# Editing an antibody Fv against bovine ABR

The target is active breakpoint cluster region-related protein (ABR) from Bos taurus.

Target sequence: VKISVVTKRERSKVPYIVRQCVEEVEKRGIEEVGIYRISGVATDIQALKAVFDANNKDILLMLSDMDINAIAGTLKLYFRELPEPLLTDRLYPAFMEGIALSDPAAKENCMMHLLRSLPDPNLITFLFLLEHLKRVAEKEPVNKMSLHNLATVFGPTLLRPSEVESKAHLTSAADIWSHDVMAQVQVLLYYLQHPPISF

Starting Fv, with its heavy (HC) and light (LC) chains each numbered sequentially: VH: EVQLVQSGGGLVKPGGSLRLSCAASGFTFSSYYMNWVRQAPGKGLEWVSYISYSGDYTDYADSVKGRFTISRDNAKNSLYLQMNSLRAEDTAVYYCARELVLSGYRGAFDIWGQGTMVTVSS VL: DIQMTQSPSSVSASIGDRVTITCRASQSISSYLNWYQQKPGKAPKLLIYAASSLQSGVPSRFSGSGSGTYFTLTISSLQAEDFAVYFCQQYYSTPYTFGGGTKVDIK

Backbone model:
Amino acid sequence: VKISVVTKRERSKVPYIVRQCVEEVEKRGIEEVGIYRISGVATDIQALKAVFDANNKDILLMLSDMDINAIAGTLKLYFRELPEPLLTDRLYPAFMEGIALSDPAAKENCMMHLLRSLPDPNLITFLFLLEHLKRVAEKEPVNKMSLHNLATVFGPTLLRPSEVESKAHLTSAADIWSHDVMAQVQVLLYYLQHPPISF
Amino acid sequence: EVQLVQSGGGLVKPGGSLRLSCAASGFTFSSYYMNWVRQAPGKGLEWVSYISYSGDYTDYADSVKGRFTISRDNAKNSLYLQMNSLRAEDTAVYYCARELVLSGYRGAFDIWGQGTMVTVSS
Amino acid sequence: DIQMTQSPSSVSASIGDRVTITCRASQSISSYLNWYQQKPGKAPKLLIYAASSLQSGVPSRFSGSGSGTYFTLTISSLQAEDFAVYFCQQYYSTPYTFGGGTKVDIK
Repeated sequence: VKISVVTKRERSKVPYIVRQCVEEVEKRGIEEVGIYRISGVATDIQALKAVFDANNKDILLMLSDMDINAIAGTLKLYFRELPEPLLTDRLYPAFMEGIALSDPAAKENCMMHLLRSLPDPNLITFLFLLEHLKRVAEKEPVNKMSLHNLATVFGPTLLRPSEVESKAHLTSAADIWSHDVMAQVQVLLYYLQHPPISF
Repeated sequence: EVQLVQSGGGLVKPGGSLRLSCAASGFTFSSYYMNWVRQAPGKGLEWVSYISYSGDYTDYADSVKGRFTISRDNAKNSLYLQMNSLRAEDTAVYYCARELVLSGYRGAFDIWGQGTMVTVSS
Repeated sequence: DIQMTQSPSSVSASIGDRVTITCRASQSISSYLNWYQQKPGKAPKLLIYAASSLQSGVPSRFSGSGSGTYFTLTISSLQAEDFAVYFCQQYYSTPYTFGGGTKVDIK
């Protein structure tokens, strides 16, 4: 289900699953070594996702008892399973072109303009996640998660080519995949290092 | 320098219509969600509506849904509330408010207009 | 809808007193809670956002705490300009709802 449908249905600006998982990671996971990098138990992740999908009254109880790496994994799974990536597949070529600009002023103007081009629920949810990831990285001495580590985990999750765009890459698949992943990481890293405080 | 200046209130009979305006200055208007909040005389605050950055997304309190329409014109830095089928219980001071939008603590109304009185009376 | 129950409805206090106002939500709202001050004939003024973060320009004698369903606003040493009505407000989901208000009067 698209984020815009979820936020409208919930009458919220950020999906409930995103808010709850982030809140729990901030309570119990900020000092967890390898948070977001370490995989939680797959069956726990699927169980928690199912409870959120059903809007089960047991959600808060499950959150309090569950391994924090499974909660982090549930958040990653939510973004990975979106029918359209958070930063949209429509804007994917523009993000790829923008991050490749060599002139810093041109890059900043382009990257900030691209954020304004997102649907409003996508933008708000992205900024919410971005602030959370910055807080995680502030605790790197303890949790060992740098901005680069977080961008590596979330970049490809939040920014993916459309099915049509993926099929257009007919040359060396390994080289194309490696190049795209590096660029996807750089897009998220850019926003973590240059927070959008002036549009 | 940051300010919201309101206009458009007044006295109207039940069933009537009014359009409230809120003019923004001193900030990048298109970067903020905007809200209307009302306060009946001697009473507490009631959220009325919000509108997203682009204007494509809106929500309303149940008490005004179908009767009120929030809109914005980003080129003119202006926010509007079209109020139709007005009732006595809509009598209130109406405030426009800027929603803090560039941080993880969204939903805070950090800048308010001066308020505009709407009186619905026969 | 999320109901916000604010108490007390009024308090009489002297300059220098410590004043505590509470706000309860009908369901968990995490830390998505704001506090506002309103003086007669004026628009509300934001004091605290995200339950505990002090807005720029607000004196440090104001503080907020809480999460989930129970929240407090504390004025550590009441000043003459603090006599006003105070409102909490949740922004967890729409309709955004306010507490009924607490009037702080001079004794």

All structures and binding effects described here are computed predictions, not measurements.

## Candidate 1: HC L102→M

HC L102→M gives a poorer predicted binder than the starting Fv, which remains the working design. The leucine, in CDR-H3, grazes target I197 and F199, whereas methionine finds no lasting partner. CDR-H1 gains hydrogen bonds to target R116 and F199, so the contacts do not readily explain the decline.

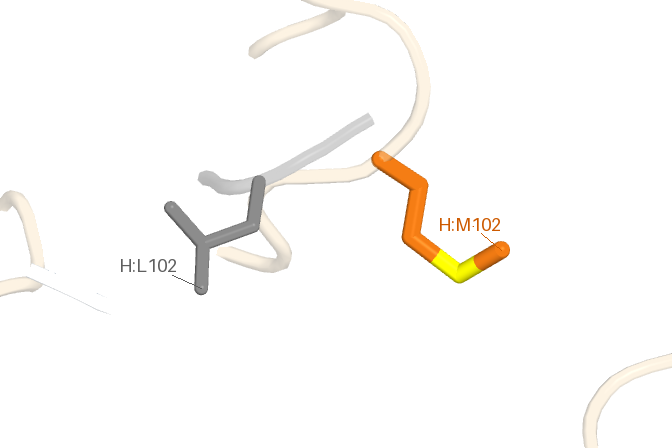
HC L102→M, with no target residue near enough to draw; close-ups show old side chains in gray, new ones in orange and target residues in blue. Throughout, dashed lines are the polar contacts of just the one model drawn; a bond that most other predictions lack is treated as absent in the text.

## Candidate 2: HC Y57→H + LC T94→E

With HC Y57→H + LC T94→E, predicted binding is greatly reduced, and both edits are dropped. HC Y57 in CDR-H2 lies against target S4, D120 and P121, while LC T94 in CDR-L3 hydrogen-bonds to target R11. Glutamate might seem a natural partner for that arginine, but the edited Fv cannot be placed reliably, and neither edit can be blamed alone.

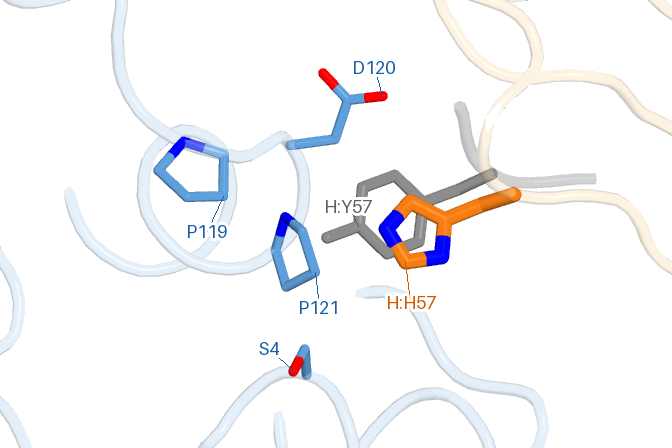
HC Y57→H with target S4, P119, D120 and P121.

## Candidate 3: HC S31→D + HC G107→D

The pair HC S31→D + HC G107→D is predicted to be advantageous and enters the working design. In CDR-H1, HC position 31 trades a faint touch on target F199 for a salt bridge to target R116. In CDR-H3, HC position 107, previously without a partner, forms one to target K13. Matching these positive charges probably outweighs the loss of hydrogen bonds between HC S54 and target D120.

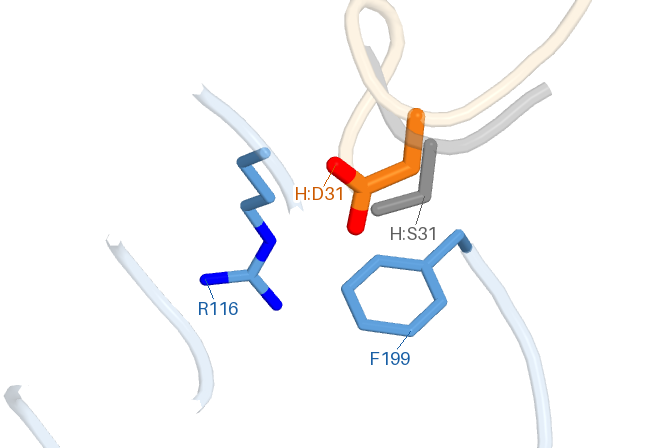
HC S31→D with target R116 and F199.

## Candidate 4: HC Y33→E + HC R106→S + LC S30→K + LC Y32→Q

An Fv carrying HC Y33→E + HC R106→S + LC S30→K + LC Y32→Q is expected to be a much weaker binder and is set aside. In the working design, HC Y33 rests against target K13, D120 and I124, and LC Y32 against target R19. HC R106 forms a salt bridge with target E131, and LC S30 hydrogen-bonds to target E23. No dependable pose emerges after the edits. Losing two aromatic surfaces is a plausible cause, though unproven.

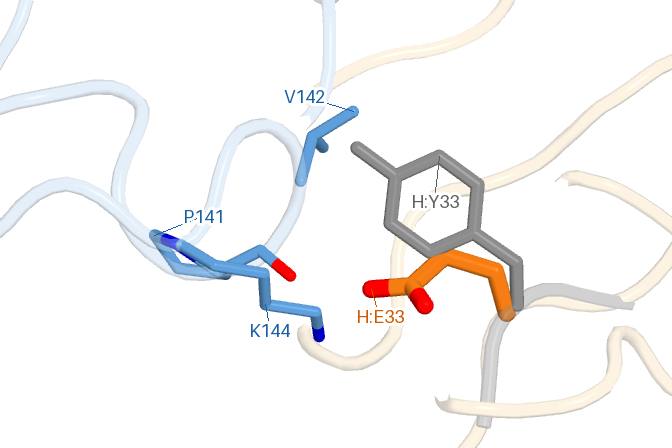
HC Y33→E with target P141, V142 and K144, the old binder overlaid on the new pose.

## Candidate 5: HC R106→Y + HC D107→G

Predicted binding is essentially unchanged by HC R106→Y + HC D107→G, so the working design stands. The salt bridges to target E131 and K13 disappear, and the glycine makes no stable contact. However, the new tyrosine settles against target K13 and V14, and HC S54 regains a backbone hydrogen bond to target D120, which may compensate.

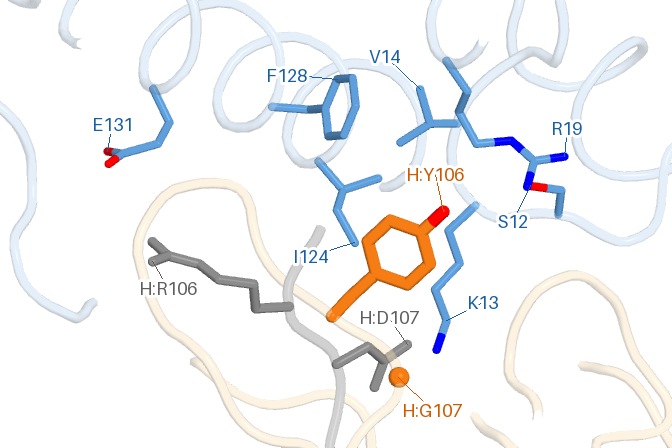
HC R106→Y + HC D107→G among target residues including K13, V14 and E131.

## Candidate 6: HC E99→D + HC S103→I + HC Y105→D

The CDR-H3 edits HC E99→D + HC S103→I + HC Y105→D are predicted to be tolerated, but bring no gain and are not kept. The shorter acid at HC position 99 still reaches target K13. HC position 103 shifts its marginal contact from target L127 and E131 to I197. HC D105 stays against target F128 but loses the tyrosine's contacts with K13 and V14, perhaps offset by HC Y50 meeting that lysine.

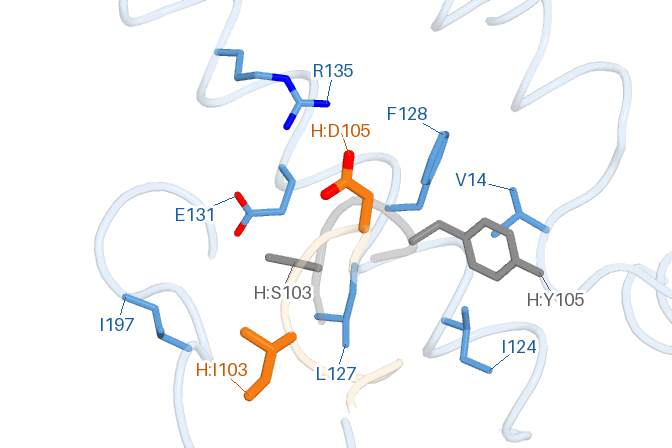
HC S103→I + HC Y105→D among target residues including V14, F128, E131 and I197.

## Candidate 7: HC S54→R + HC D56→S + HC G104→A + HC R106→Y

Together, HC S54→R + HC D56→S + HC G104→A + HC R106→Y make a better predicted binder, which becomes the working design. Where HC S54 only brushed target D120, the long arginine hydrogen-bonds to the backbone of target R116 and L118. HC position 56 has no stable contact before or after. HC A104 firms up a faint contact with target F128, and HC Y106 lies against target E131 in place of the salt bridge. These contacts alone cannot show which edit matters.

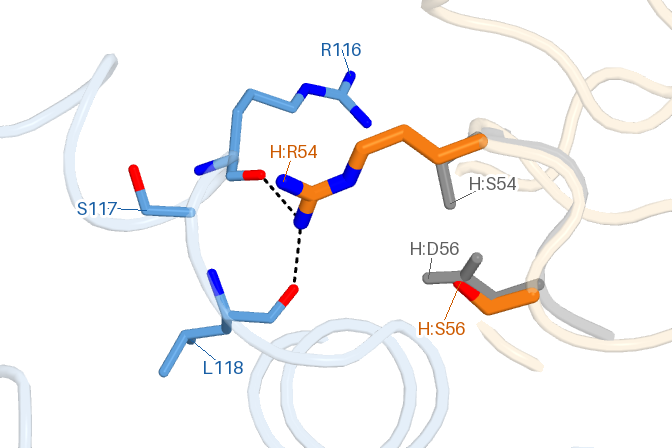
HC S54→R + HC D56→S with target R116, S117 and L118.

## Candidate 8: HC R54→S + HC A104→G

The reversions HC R54→S + HC A104→G leave predicted binding about the same and are not adopted. Serine loses the hydrogen bonds to target R116 and L118, and glycine merely skims target L127, F128 and E131. The previous gain therefore seems to owe more to HC D56→S, HC R106→Y or both. One possibility is that removing an acid from CDR-H2 eases repulsion from target D120.

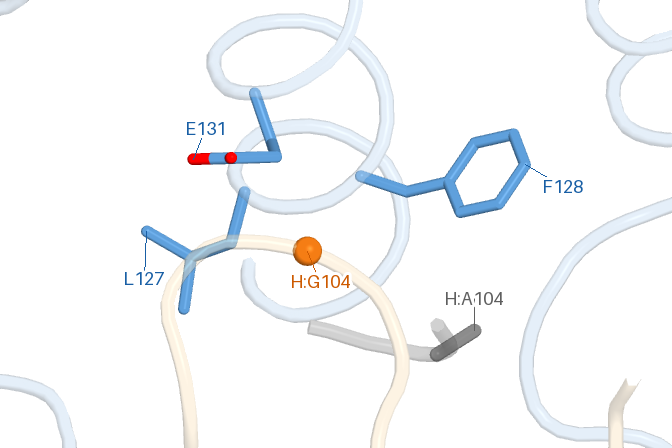
HC A104→G with target L127, F128 and E131, the old binder overlaid on the new pose.

## Candidate 9: HC D31→N + HC A104→G

Predicted binding is improved by HC D31→N + HC A104→G, and both are carried forward. By now HC D31 hardly reaches target R116, and the neutral asparagine rests on target F199 instead. Glycine again loosens the contact with target F128. Since that reversion was part of a neutral pair in candidate 8, the likelier contributor is an uncharged side chain beside the hydrophobic F199.

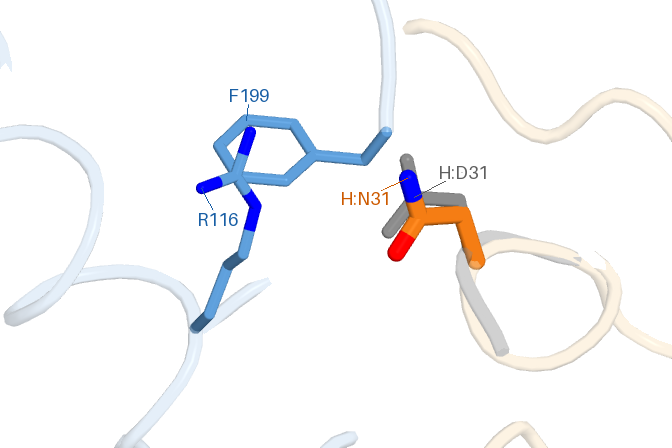
HC D31→N with target R116 and F199.

## Candidate 10: HC N31→S + HC L102→P

HC N31→S + HC L102→P is predicted to be slightly damaging and is not retained. Serine keeps the contact with target F199 and adds a hydrogen bond to its backbone. Proline also meets F199, replacing leucine's glancing contacts with target L127, I197 and S198. The cost may lie elsewhere, as HC V101 leaves target K13 and I124, and HC Y57 leaves target D120.

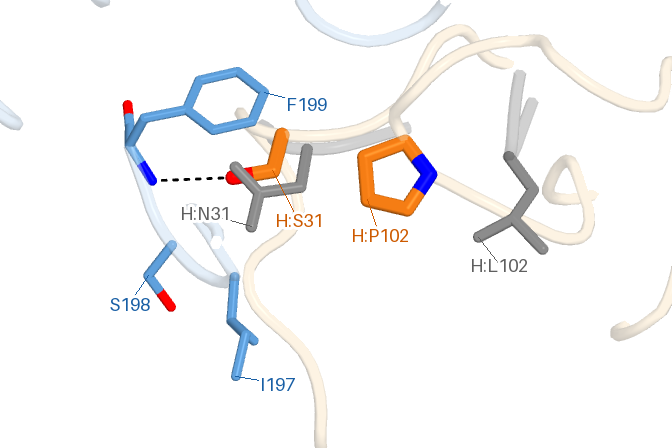
HC N31→S + HC L102→P with target I197, S198 and F199, the old binder overlaid on the new pose.

## Candidate 11: HC L102→Y + HC S103→I + LC S30→Y + LC Y92→W + LC T94→W

With HC L102→Y + HC S103→I + LC S30→Y + LC Y92→W + LC T94→W, the Fv is an equivalent predicted binder, and the working design stays. HC Y102 sits more firmly on target I197, while HC position 103 moves from target L127 to E131. LC Y30 engages target Q20 and E23, where serine only grazed E23. The tryptophans preserve backbone hydrogen bonds to target R19 and R11 and spread onto Y16, S12 and K13, but give up side-chain hydrogen bonds to Q20 and R11. The added packing may simply balance those losses.

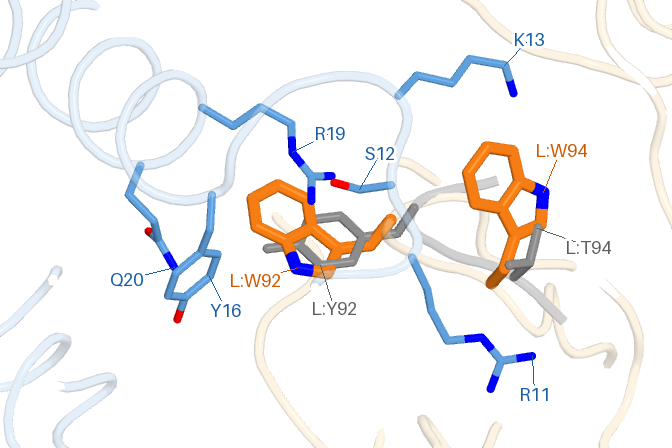
LC Y92→W + LC T94→W with target R11, S12, K13, Y16, R19 and Q20.

## Candidate 12: HC N31→S + HC V101→I + HC L102→P

The Fv with HC N31→S + HC V101→I + HC L102→P is expected to be a weaker binder and is discarded. Serine and proline engage target F199 as in candidate 10, so the further decline points to isoleucine, which contacts target E131 rather than valine's K13 and I124. Its extra bulk may shift the fit, since HC R54 also loses its bond to target R116 and LC Y92 its packing against target R19.

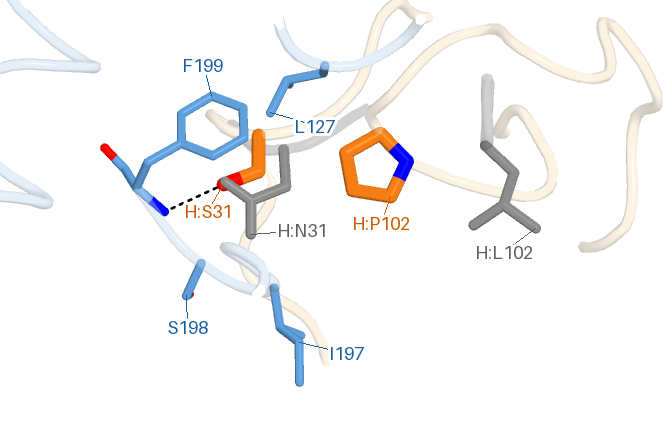
HC N31→S + HC L102→P with target L127, I197, S198 and F199, the old binder overlaid on the new pose.

## Candidate 13: HC N31→S + HC T58→I + HC V101→T + HC L102→P + HC D107→E

Combining HC N31→S + HC T58→I + HC V101→T + HC L102→P + HC D107→E slightly improves predicted binding, and all five join the working design. Serine and proline again meet target F199. HC T101 gives up valine's contacts with target K13 and I124, and HC position 58 in CDR-H2 has no stable partner either way. The longer HC E107 keeps the salt bridge to target K13 and also packs against it. Comparison with candidate 10 suggests that the three additional edits supply the benefit, although none is isolated.

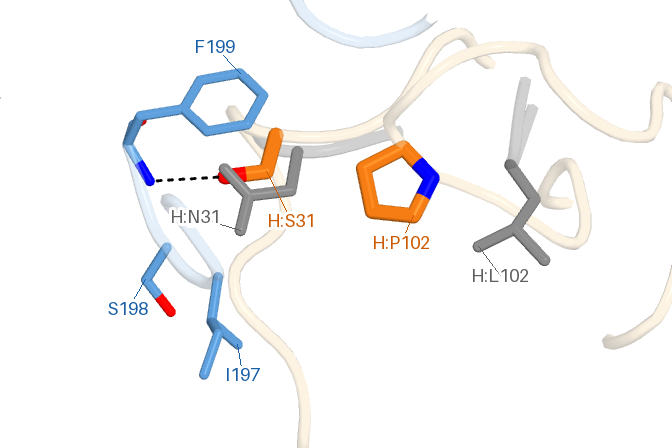
HC N31→S + HC L102→P with target I197, S198 and F199.

## Candidate 14: LC T94→I

LC T94→I is predicted to be tolerated, without benefit, so threonine stays. Its hydrogen bonds to target R11 give way to isoleucine packing against the same residue. Arginine offers both polar groups and a hydrocarbon stem, which may explain why either side chain serves.

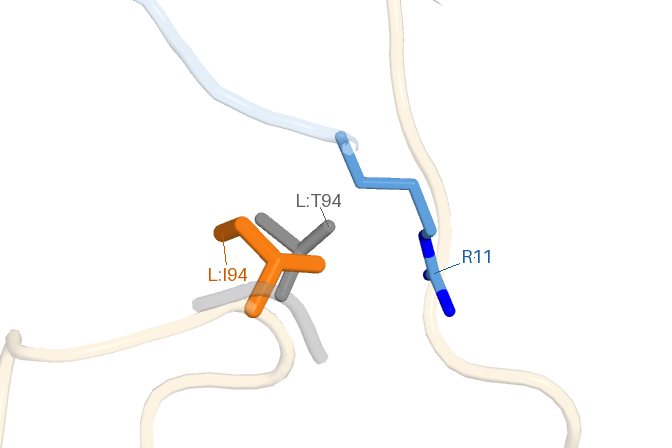
LC T94→I with target R11.

## The resulting design

Candidate 13 is the best overall and a far better predicted binder than the starting Fv. Its net edits are HC S54→R + HC D56→S + HC T58→I + HC V101→T + HC L102→P + HC R106→Y + HC G107→E, and its interface is modelled with confidence.

Final sequence: VH: EVQLVQSGGGLVKPGGSLRLSCAASGFTFSSYYMNWVRQAPGKGLEWVSYISYRGSYIDYADSVKGRFTISRDNAKNSLYLQMNSLRAEDTAVYYCARELTPSGYYEAFDIWGQGTMVTVSS VL: DIQMTQSPSSVSASIGDRVTITCRASQSISSYLNWYQQKPGKAPKLLIYAASSLQSGVPSRFSGSGSGTYFTLTISSLQAEDFAVYFCQQYYSTPYTFGGGTKVDIK

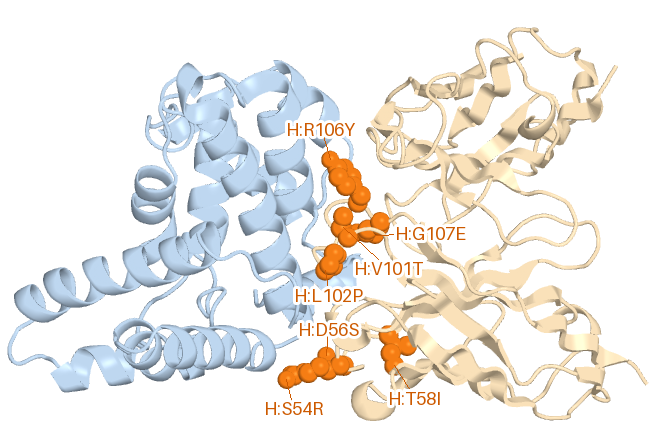
The whole final complex, with the target pale blue, the binder pale orange and side chains that differ from the start as orange spheres.

## What ABR wants from a binder

The predictions favor acids and aromatic rings around target K13. HC E99 and HC E107 supply the charge, with aspartate also able to bridge from either position, while HC Y33, HC Y50 and LC Y96 surround the lysine. Target R11 pairs with HC D59 and accepts either hydrogen bonding or packing from LC position 94.

Near target D120, the favored CDR-H2 offers hydrogen-bond donors and no acid at HC S52, HC R54 and HC S56, though the arginine appeared dispensable when reverted. Tyrosines cover much of the remaining surface: HC Y53 on target L123 and I124, HC Y57 on target P121, HC Y105 and HC Y106 around target F128 and R135, and LC Y32 on target R19 and E23. Target F199 appears to suit a small, neutral polar residue at HC position 31, while HC P102 is favored only alongside other edits.

The predictions argue against methionine at HC position 102 and, next to HC P102, isoleucine at HC position 101. Adding several bulky residues at once brings no net gain. Above all, they discourage the combinations that replace HC Y57, or HC Y33 and LC Y32, with smaller polar residues, as these show the largest losses in predicted binding.